# Side-chain requirements for binding an archaeal 16S rRNA aminocarboxypropyltransferase

The site considered here, on an archaeal 16S rRNA aminocarboxypropyltransferase, posed a problem of mixed chemistry. Its loops presented proline, methionine and aromatic rings, while the adjoining helices carried several glutamates. A binder had to cover nonpolar surface while accommodating charges that are costly to remove from water.

Target sequence: MRIGYVYLHQDDPAKSTMKKLQKFKMAEQINRDRMGGYVVLRYDADRTLLPDDRSAVERKGICIIEGSWNLGDLLGSYRKGIERKLPVLMAGNPVNFGKFNKLSSVEAVVGALFITGHIDQAKGMIGKFTWGHTFIELNMELFKSYSACQTMEDLENVYLEFDIDPNI

Starting minibinder sequence: MSDEEVQKLIDELLESTRKYWKFMREAKKLREEGKITPEEENELKLKAMGELEDEIKADKKYMTDKQQKEMWKKLRKEMEKH

Predicted structure:
Amino acid sequence: MRIGYVYLHQDDPAKSTMKKLQKFKMAEQINRDRMGGYVVLRYDADRTLLPDDRSAVERKGICIIEGSWNLGDLLGSYRKGIERKLPVLMAGNPVNFGKFNKLSSVEAVVGALFITGHIDQAKGMIGKFTWGHTFIELNMELFKSYSACQTMEDLENVYLEFDIDPNI
Amino acid sequence: MSDEEVQKLIDELLESTRKYWKFMREAKKLREEGKITPEEENELKLKAMGELEDEIKADKKYMTDKQQKEMWKKLRKEMEKH
Repeated sequence: MRIGYVYLHQDDPAKSTMKKLQKFKMAEQINRDRMGGYVVLRYDADRTLLPDDRSAVERKGICIIEGSWNLGDLLGSYRKGIERKLPVLMAGNPVNFGKFNKLSSVEAVVGALFITGHIDQAKGMIGKFTWGHTFIELNMELFKSYSACQTMEDLENVYLEFDIDPNI
Repeated sequence: MSDEEVQKLIDELLESTRKYWKFMREAKKLREEGKITPEEENELKLKAMGELEDEIKADKKYMTDKQQKEMWKKLRKEMEKH
């Protein structure tokens, strides 16, 4: 599975989880022009990623935009590809440990890989981070439930089962 | 394990979660005072996270799927307070 990232300007590039994965040849930096055909993870997408997106993910891969999101006009220039938001997941990274949806870039990509059935790749990527097992453990029951969803109604039932506010 | 015994395990995990966040606030204070580096603070966070994770992993082995869902609901609510 190809993993691409678009890197925006950021004050501390040493905190980039995507640049770390690139050193292991598990992700590649791409520019905006190459986003077409990727499943692009965005918190503000209209549609939530479901297992049915597996074929789209397998066609080209997953792309994430990493960096400072302080300018709305800049965000508008990066609306390309098949946009999806993740269902609610809990962060395992030490900056946002225990917070819903405050995911690092690697956590977002790994979440998408789990939901679309690419578990071995997801484990390999998150395993490059000492806290990676924490992210998996916090979310394992959610991953199992989300991976069984076929419709948005199924996802809404998972949120009710786990007492998760879908707008969190 | 009885429902009461499982509830005691969950209560202990909730207390461990509260102790983790207290420890994190203390580590942040030390870093802000210059007594530890940001790297040292990160290492303390990772150690504490691992200990909490190990405790959860050990305890959930005694729980049914339904009890694990209840445990996660309570742990999630506790974590959101911080």

All structures and binding changes were computed, not measured in the laboratory. Each variant was built on and compared with the current lead, the best design up to that point. The helical binder had 82 residues, and every residue numbered 90 or higher below belongs to the target.

## The Pro94–Phe97 loop and its surroundings

With M49T installed, the design was predicted to be an inferior binder. In helix 2 of the binder, Met49 had rested against the target's Pro94, Phe97 and Thr134. With threonine, the complex could not be modelled with confidence, suggesting that the starting interface relied on methionine's reach. The edit was set aside.

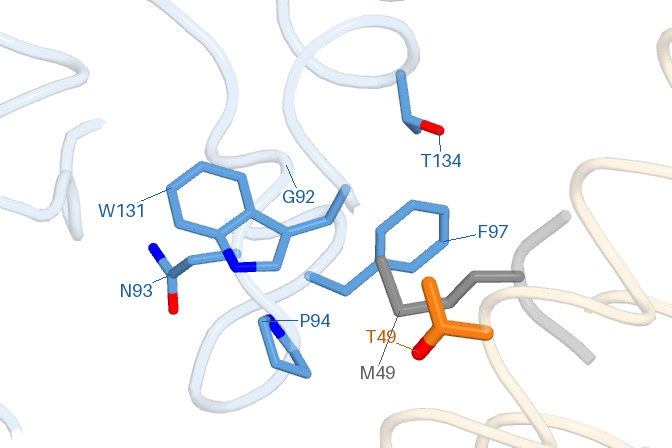
M49T, with the old side chain in gray, the new in orange, and target residues including Pro94, Phe97 and Thr134 in blue. In every panel, a dashed line is a polar contact in that particular model; the description keeps to bonds found in a majority of the models.

What L46A did, in essence, was reduce predicted binding. Leu46, a turn away, had lain against Pro94 and Trp131, and its truncation also left the binder's placement uncertain. A methyl group was probably too small to cover those rings, and leucine stayed.

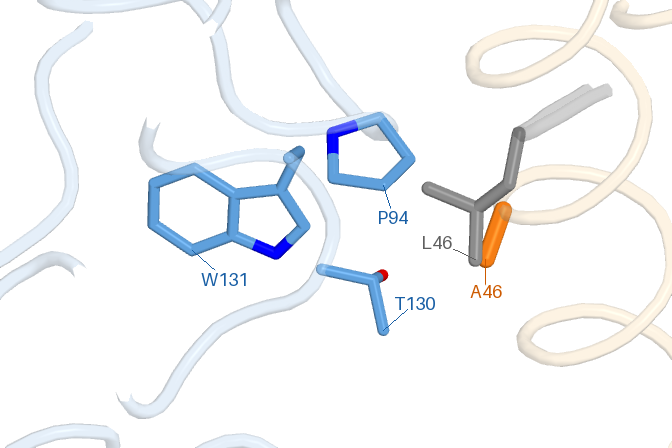
L46A beside target Pro94, Thr130 and Trp131.

As for Y20L/W21Y/E53A, predicted binding rose sharply. In helix 1, Leu20 and Tyr21 preserved their predecessors' packing against Phe97, and Tyr21 added a hydrogen bond to its backbone. In helix 2, Glu53 had contacted His133 and hydrogen-bonded to Thr134, whereas Ala53 sat against Thr134 and Glu137.

Elsewhere, Lys45 gained a hydrogen bond to the Pro94 backbone, and the target's Glu141 acquired a salt bridge from Lys60 and a hydrogen bond from Trp72. The Lys77–Asp163 and Glu80–Phe100 contacts disappeared. Removing a carboxylate near Glu137 may have helped, but no edit could be credited individually. All three entered the current lead.

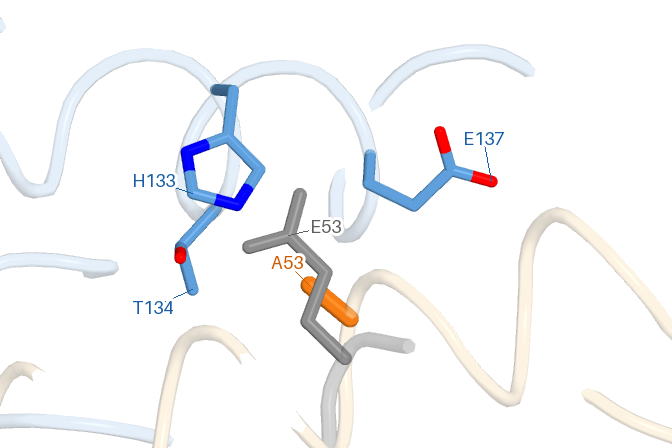
E53A beside target His133, Thr134 and Glu137.

On this background, the M49T variant was predicted to associate more readily than the current lead, and replaced it. Met49 had touched Pro94 and Phe97, but Thr49 kept only Phe97. Leu46 exchanged Pro94 for Thr130, and Trp72 left Glu137. These contacts did not explain the gain, although the reversal implied that the preceding edits had changed what position 49 needed.

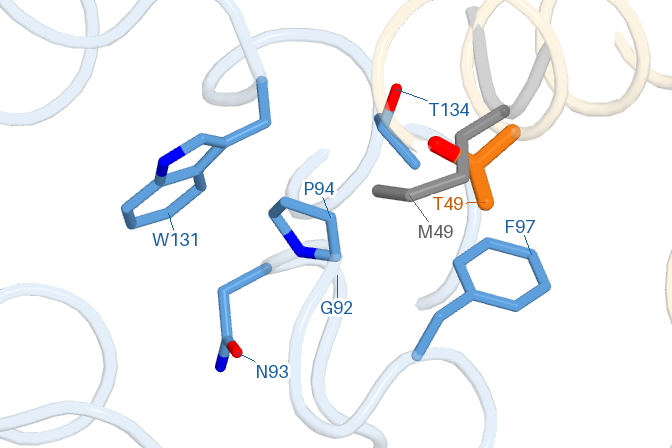
M49T among target Pro94, Phe97, Trp131 and Thr134.

## The helix bearing Glu137 and Glu141

With Q68K in place, the design was predicted to be a superior binder, and became the current lead. Gln68, in helix 3, had only grazed Glu141. Lysine packed against it, plausibly suiting the acidic surroundings despite the target's nearby Lys144. Trp72 also gained contact with Met90 and Phe100 and a hydrogen bond to the Leu138 backbone, giving up its Leu138 packing and Glu141 bond, while Leu52 loosened from Phe97.

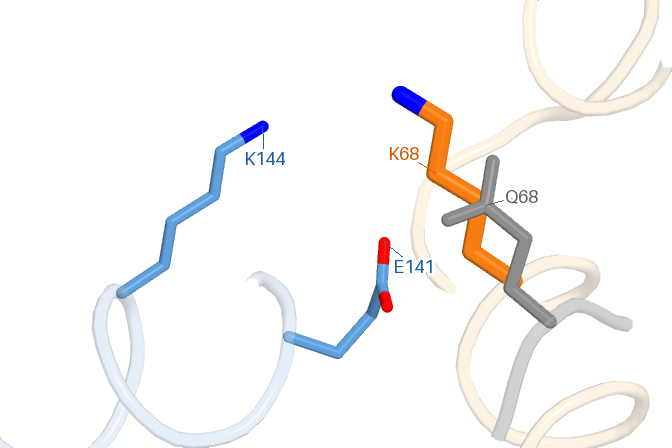
Q68K beside target Glu141 and Lys144.

What K57E did was leave predicted binding essentially as it was. Both side chains reached from helix 2 to lie against Glu137, though glutamate brought like charges together and Ala53 lost its contact there. The charge at position 57 apparently mattered little, and lysine was retained.

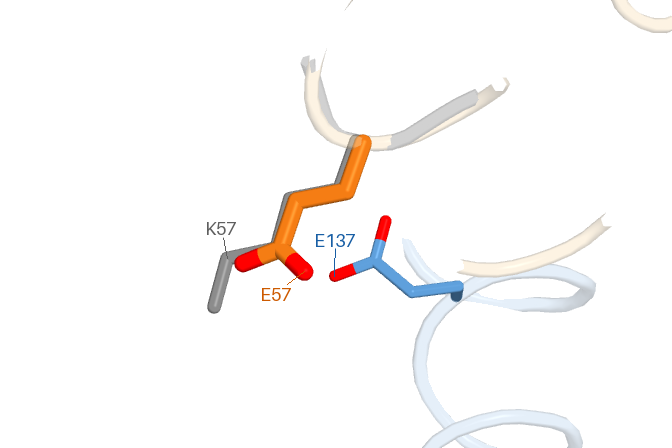
K57E beside target Glu137.

For L20V/A53S/D54E, computed binding held roughly steady. The shorter Val20 lost Phe97, which Leu52 picked up. Ser53 kept alanine's packing and added a hydrogen bond to Thr134, while Glu54 lost the bond that aspartate had made to His133. Gains and losses may have cancelled, and the edits were not kept.

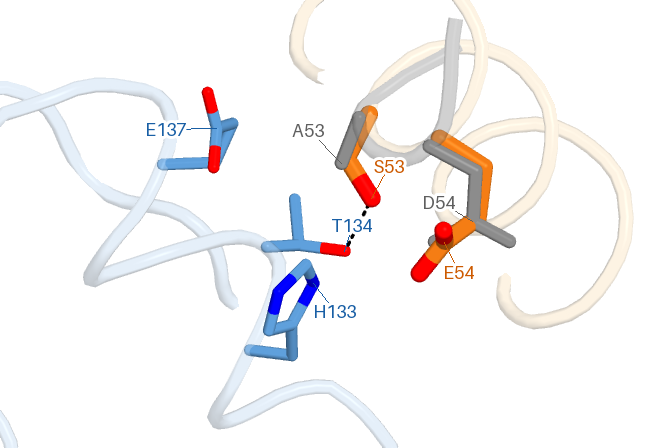
A53S/D54E beside target His133, Thr134 and Glu137.

The G50K variant was expected to associate about as readily as the current lead. The Gly50 backbone in helix 2 had hydrogen-bonded to His133, whereas lysine merely brushed Thr134. Leu52 packing against Phe97 and a Lys77–Asp163 salt bridge perhaps compensated. Glycine stayed.

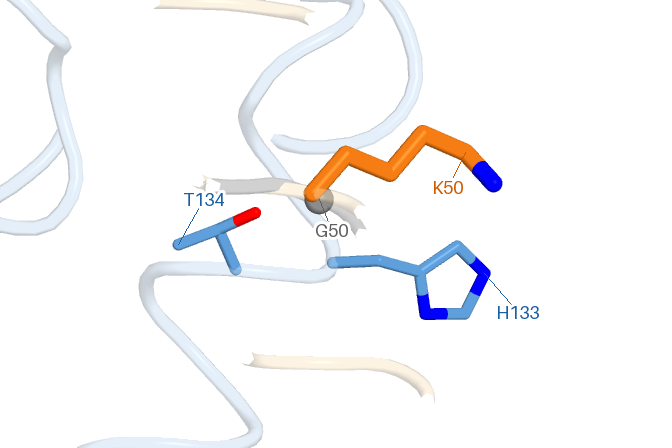
G50K beside target His133 and Thr134.

With L20R/K57Q/K60Q installed, the design was predicted to be a far poorer binder, and was dropped. Arg20 lost leucine's contact with Phe97, while Gln57 still lay against Glu137. In helix 2, neutral Gln60 made no lasting contact where lysine had formed salt bridges with Glu137 and Glu141. Trp72 also shifted from Met90 and Phe100 toward Glu137 and Leu138. Because earlier variants had tolerated changes at positions 20 and 57, the lost bridges were the likeliest cause, though arginine could have carried its own cost.

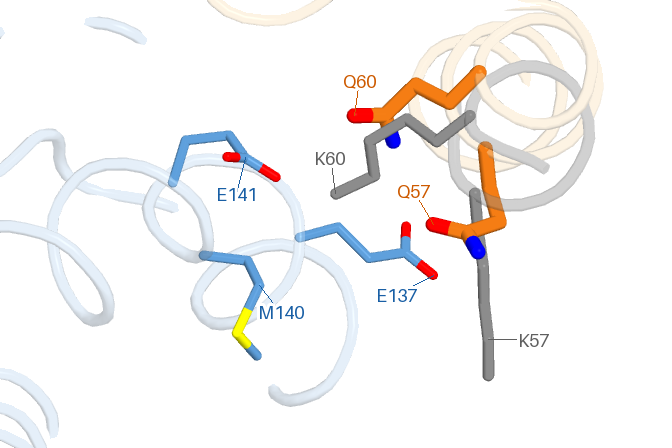
K57Q/K60Q beside target Glu137, Met140 and Glu141.

## The aromatic loop residues Phe100 and Trp131

The effect of E80F was to leave modelled binding about the same. Near the end of helix 3, Glu80 had scarcely reached Phe100. Phenylalanine packed against that ring, but Trp72 traded Met90 and Phe100 for Leu138 packing and a Glu141 hydrogen bond. One aromatic contact may simply have replaced another, and the edit was not adopted.

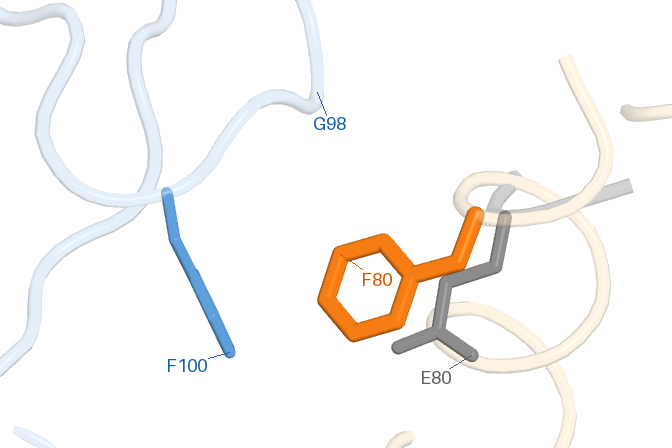
E80F beside target Gly98 and Phe100.

In the case of L46F, predicted binding hardly moved. Phenylalanine covered Pro94 and Trp131, as leucine did in the current lead. Together with the alanine result, this suggested that nonpolar bulk was needed and that leucine, which was kept, supplied enough.

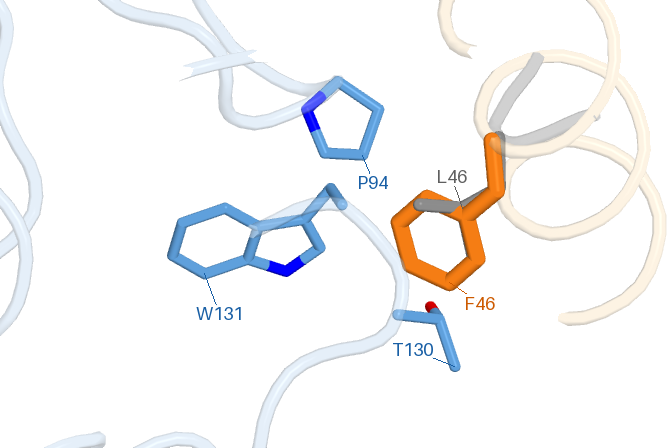
L46F beside target Pro94, Thr130 and Trp131.

The E80L variant was predicted to associate about as readily as the current lead, which stood. Leucine replaced glutamate's marginal approach to Phe100 with no persistent contact, again suggesting that position 80 contributed little.

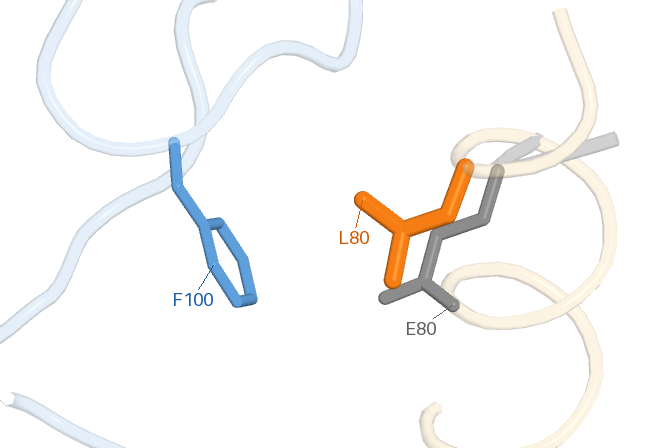
E80L near target Phe100.

## The Glu141–Lys144 patch

With K68H introduced, the design was predicted to be a weaker binder, so lysine remained. Histidine kept the packing against Glu141 and added a hydrogen bond, while Met24 reached Phe97 and Trp72 touched Glu141. However, Lys60 lost its salt bridges to Glu137 and Glu141 and lay near the like-charged Lys144. That indirect loss probably outweighed the added contacts.

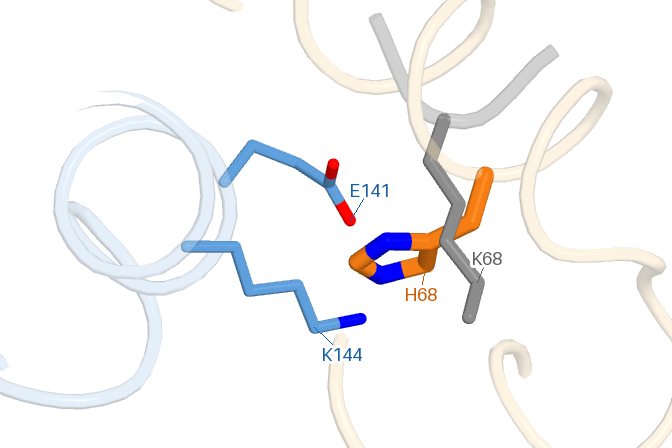
K68H beside target Glu141 and Lys144.

## The flanking loops and the interface rim

What Y21F did was leave expected binding much as before. Both rings rested on Phe97, and tyrosine's earlier hydrogen bond to the target backbone was already absent from the current lead. The hydroxyl thus appeared dispensable, although tyrosine was kept.

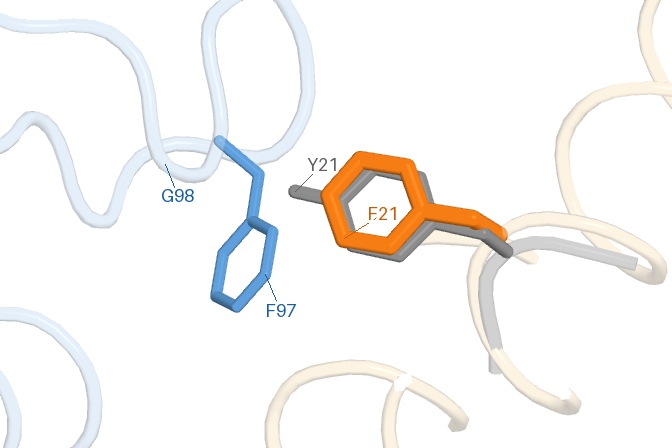
Y21F beside target Phe97 and Gly98.

As for L52I/A53G/R76K, predicted binding stayed about level, and the edits were not carried forward. Ile52 engaged Phe97 more fully than leucine had, while Gly53 surrendered most of alanine's contact with Thr134 and Glu137. In helix 3, Lys76 kept arginine's Phe100 contact, reached Ile164 and hydrogen-bonded to the Asp163 backbone. Among other shifts, Lys45 lost its bond to Pro94. The contacts seemed to have been redistributed without net benefit.

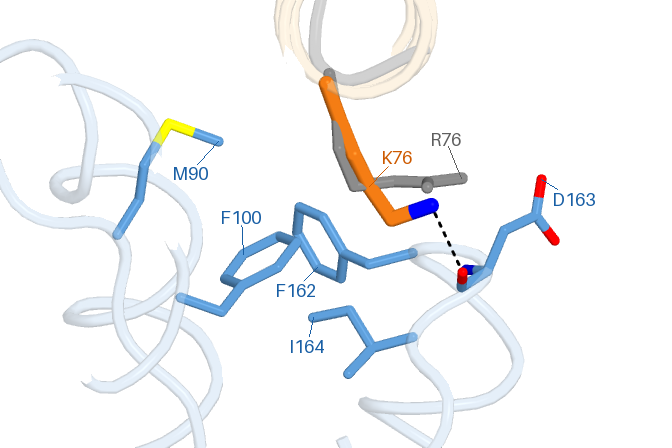
R76K among target Met90, Phe100, Phe162, Asp163 and Ile164.

The L44A variant was computed to associate about as readily as the current lead, and did not replace it. Neither side chain at this helix 2 position made sustained contact with the target, which probably accounted for the result.

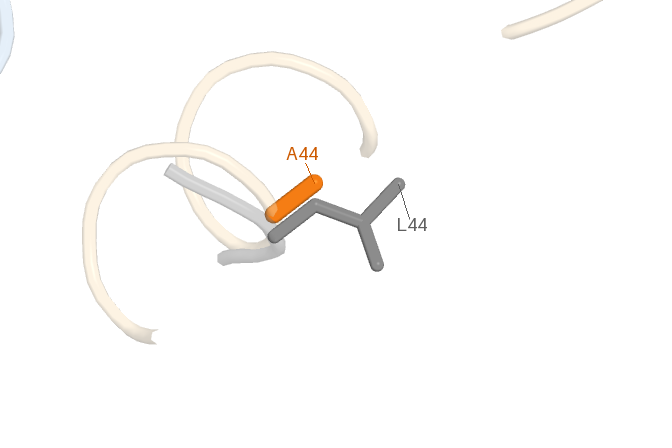
L44A, with no target residue close enough to be drawn.

## The interface as a whole

The best design overall carried Y20L/W21Y/M49T/E53A/Q68K. Its interface was modelled with confidence, and it was predicted to bind far better than the start.

Final sequence: MSDEEVQKLIDELLESTRKLYKFMREAKKLREEGKITPEEENELKLKATGELADEIKADKKYMTDKQKKEMWKKLRKEMEKH

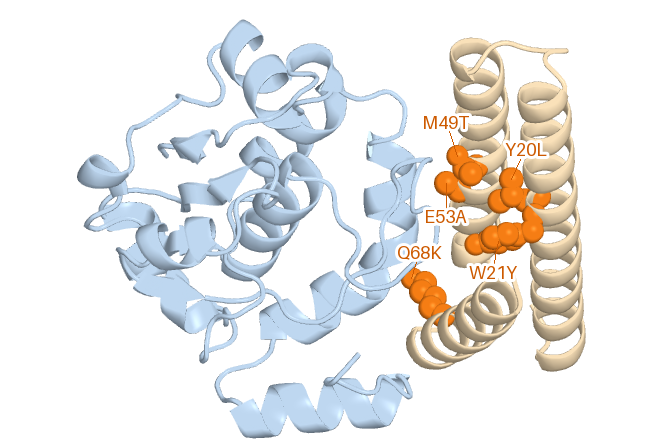
The final complex, with the target in pale blue, the binder in pale orange, and side chains that differ from the start as orange spheres.

At the target's loops, the predictions favored nonpolar cover: leucine or phenylalanine at binder position 46 against Pro94 and Trp131, and tyrosine or phenylalanine at 21, alongside Leu20, against Phe97. Threonine was preferred at 49 only once Leu20, Tyr21 and Ala53 were present. Trp72 lay among Met90, Phe100, Leu142, Phe162 and Ile164, and Lys69 and Lys73 engaged Glu161, although these binder positions were never varied.

Along the acidic helix, the predictions favored a small, neutral residue at 53 and lysines at 60 and 68, with Lys60 bridging Glu137 and Glu141. They argued against truncating Leu46 and against edits that disrupted those bridges, directly or from a neighboring helix. Added hydrophobicity at position 80 brought no predicted advantage.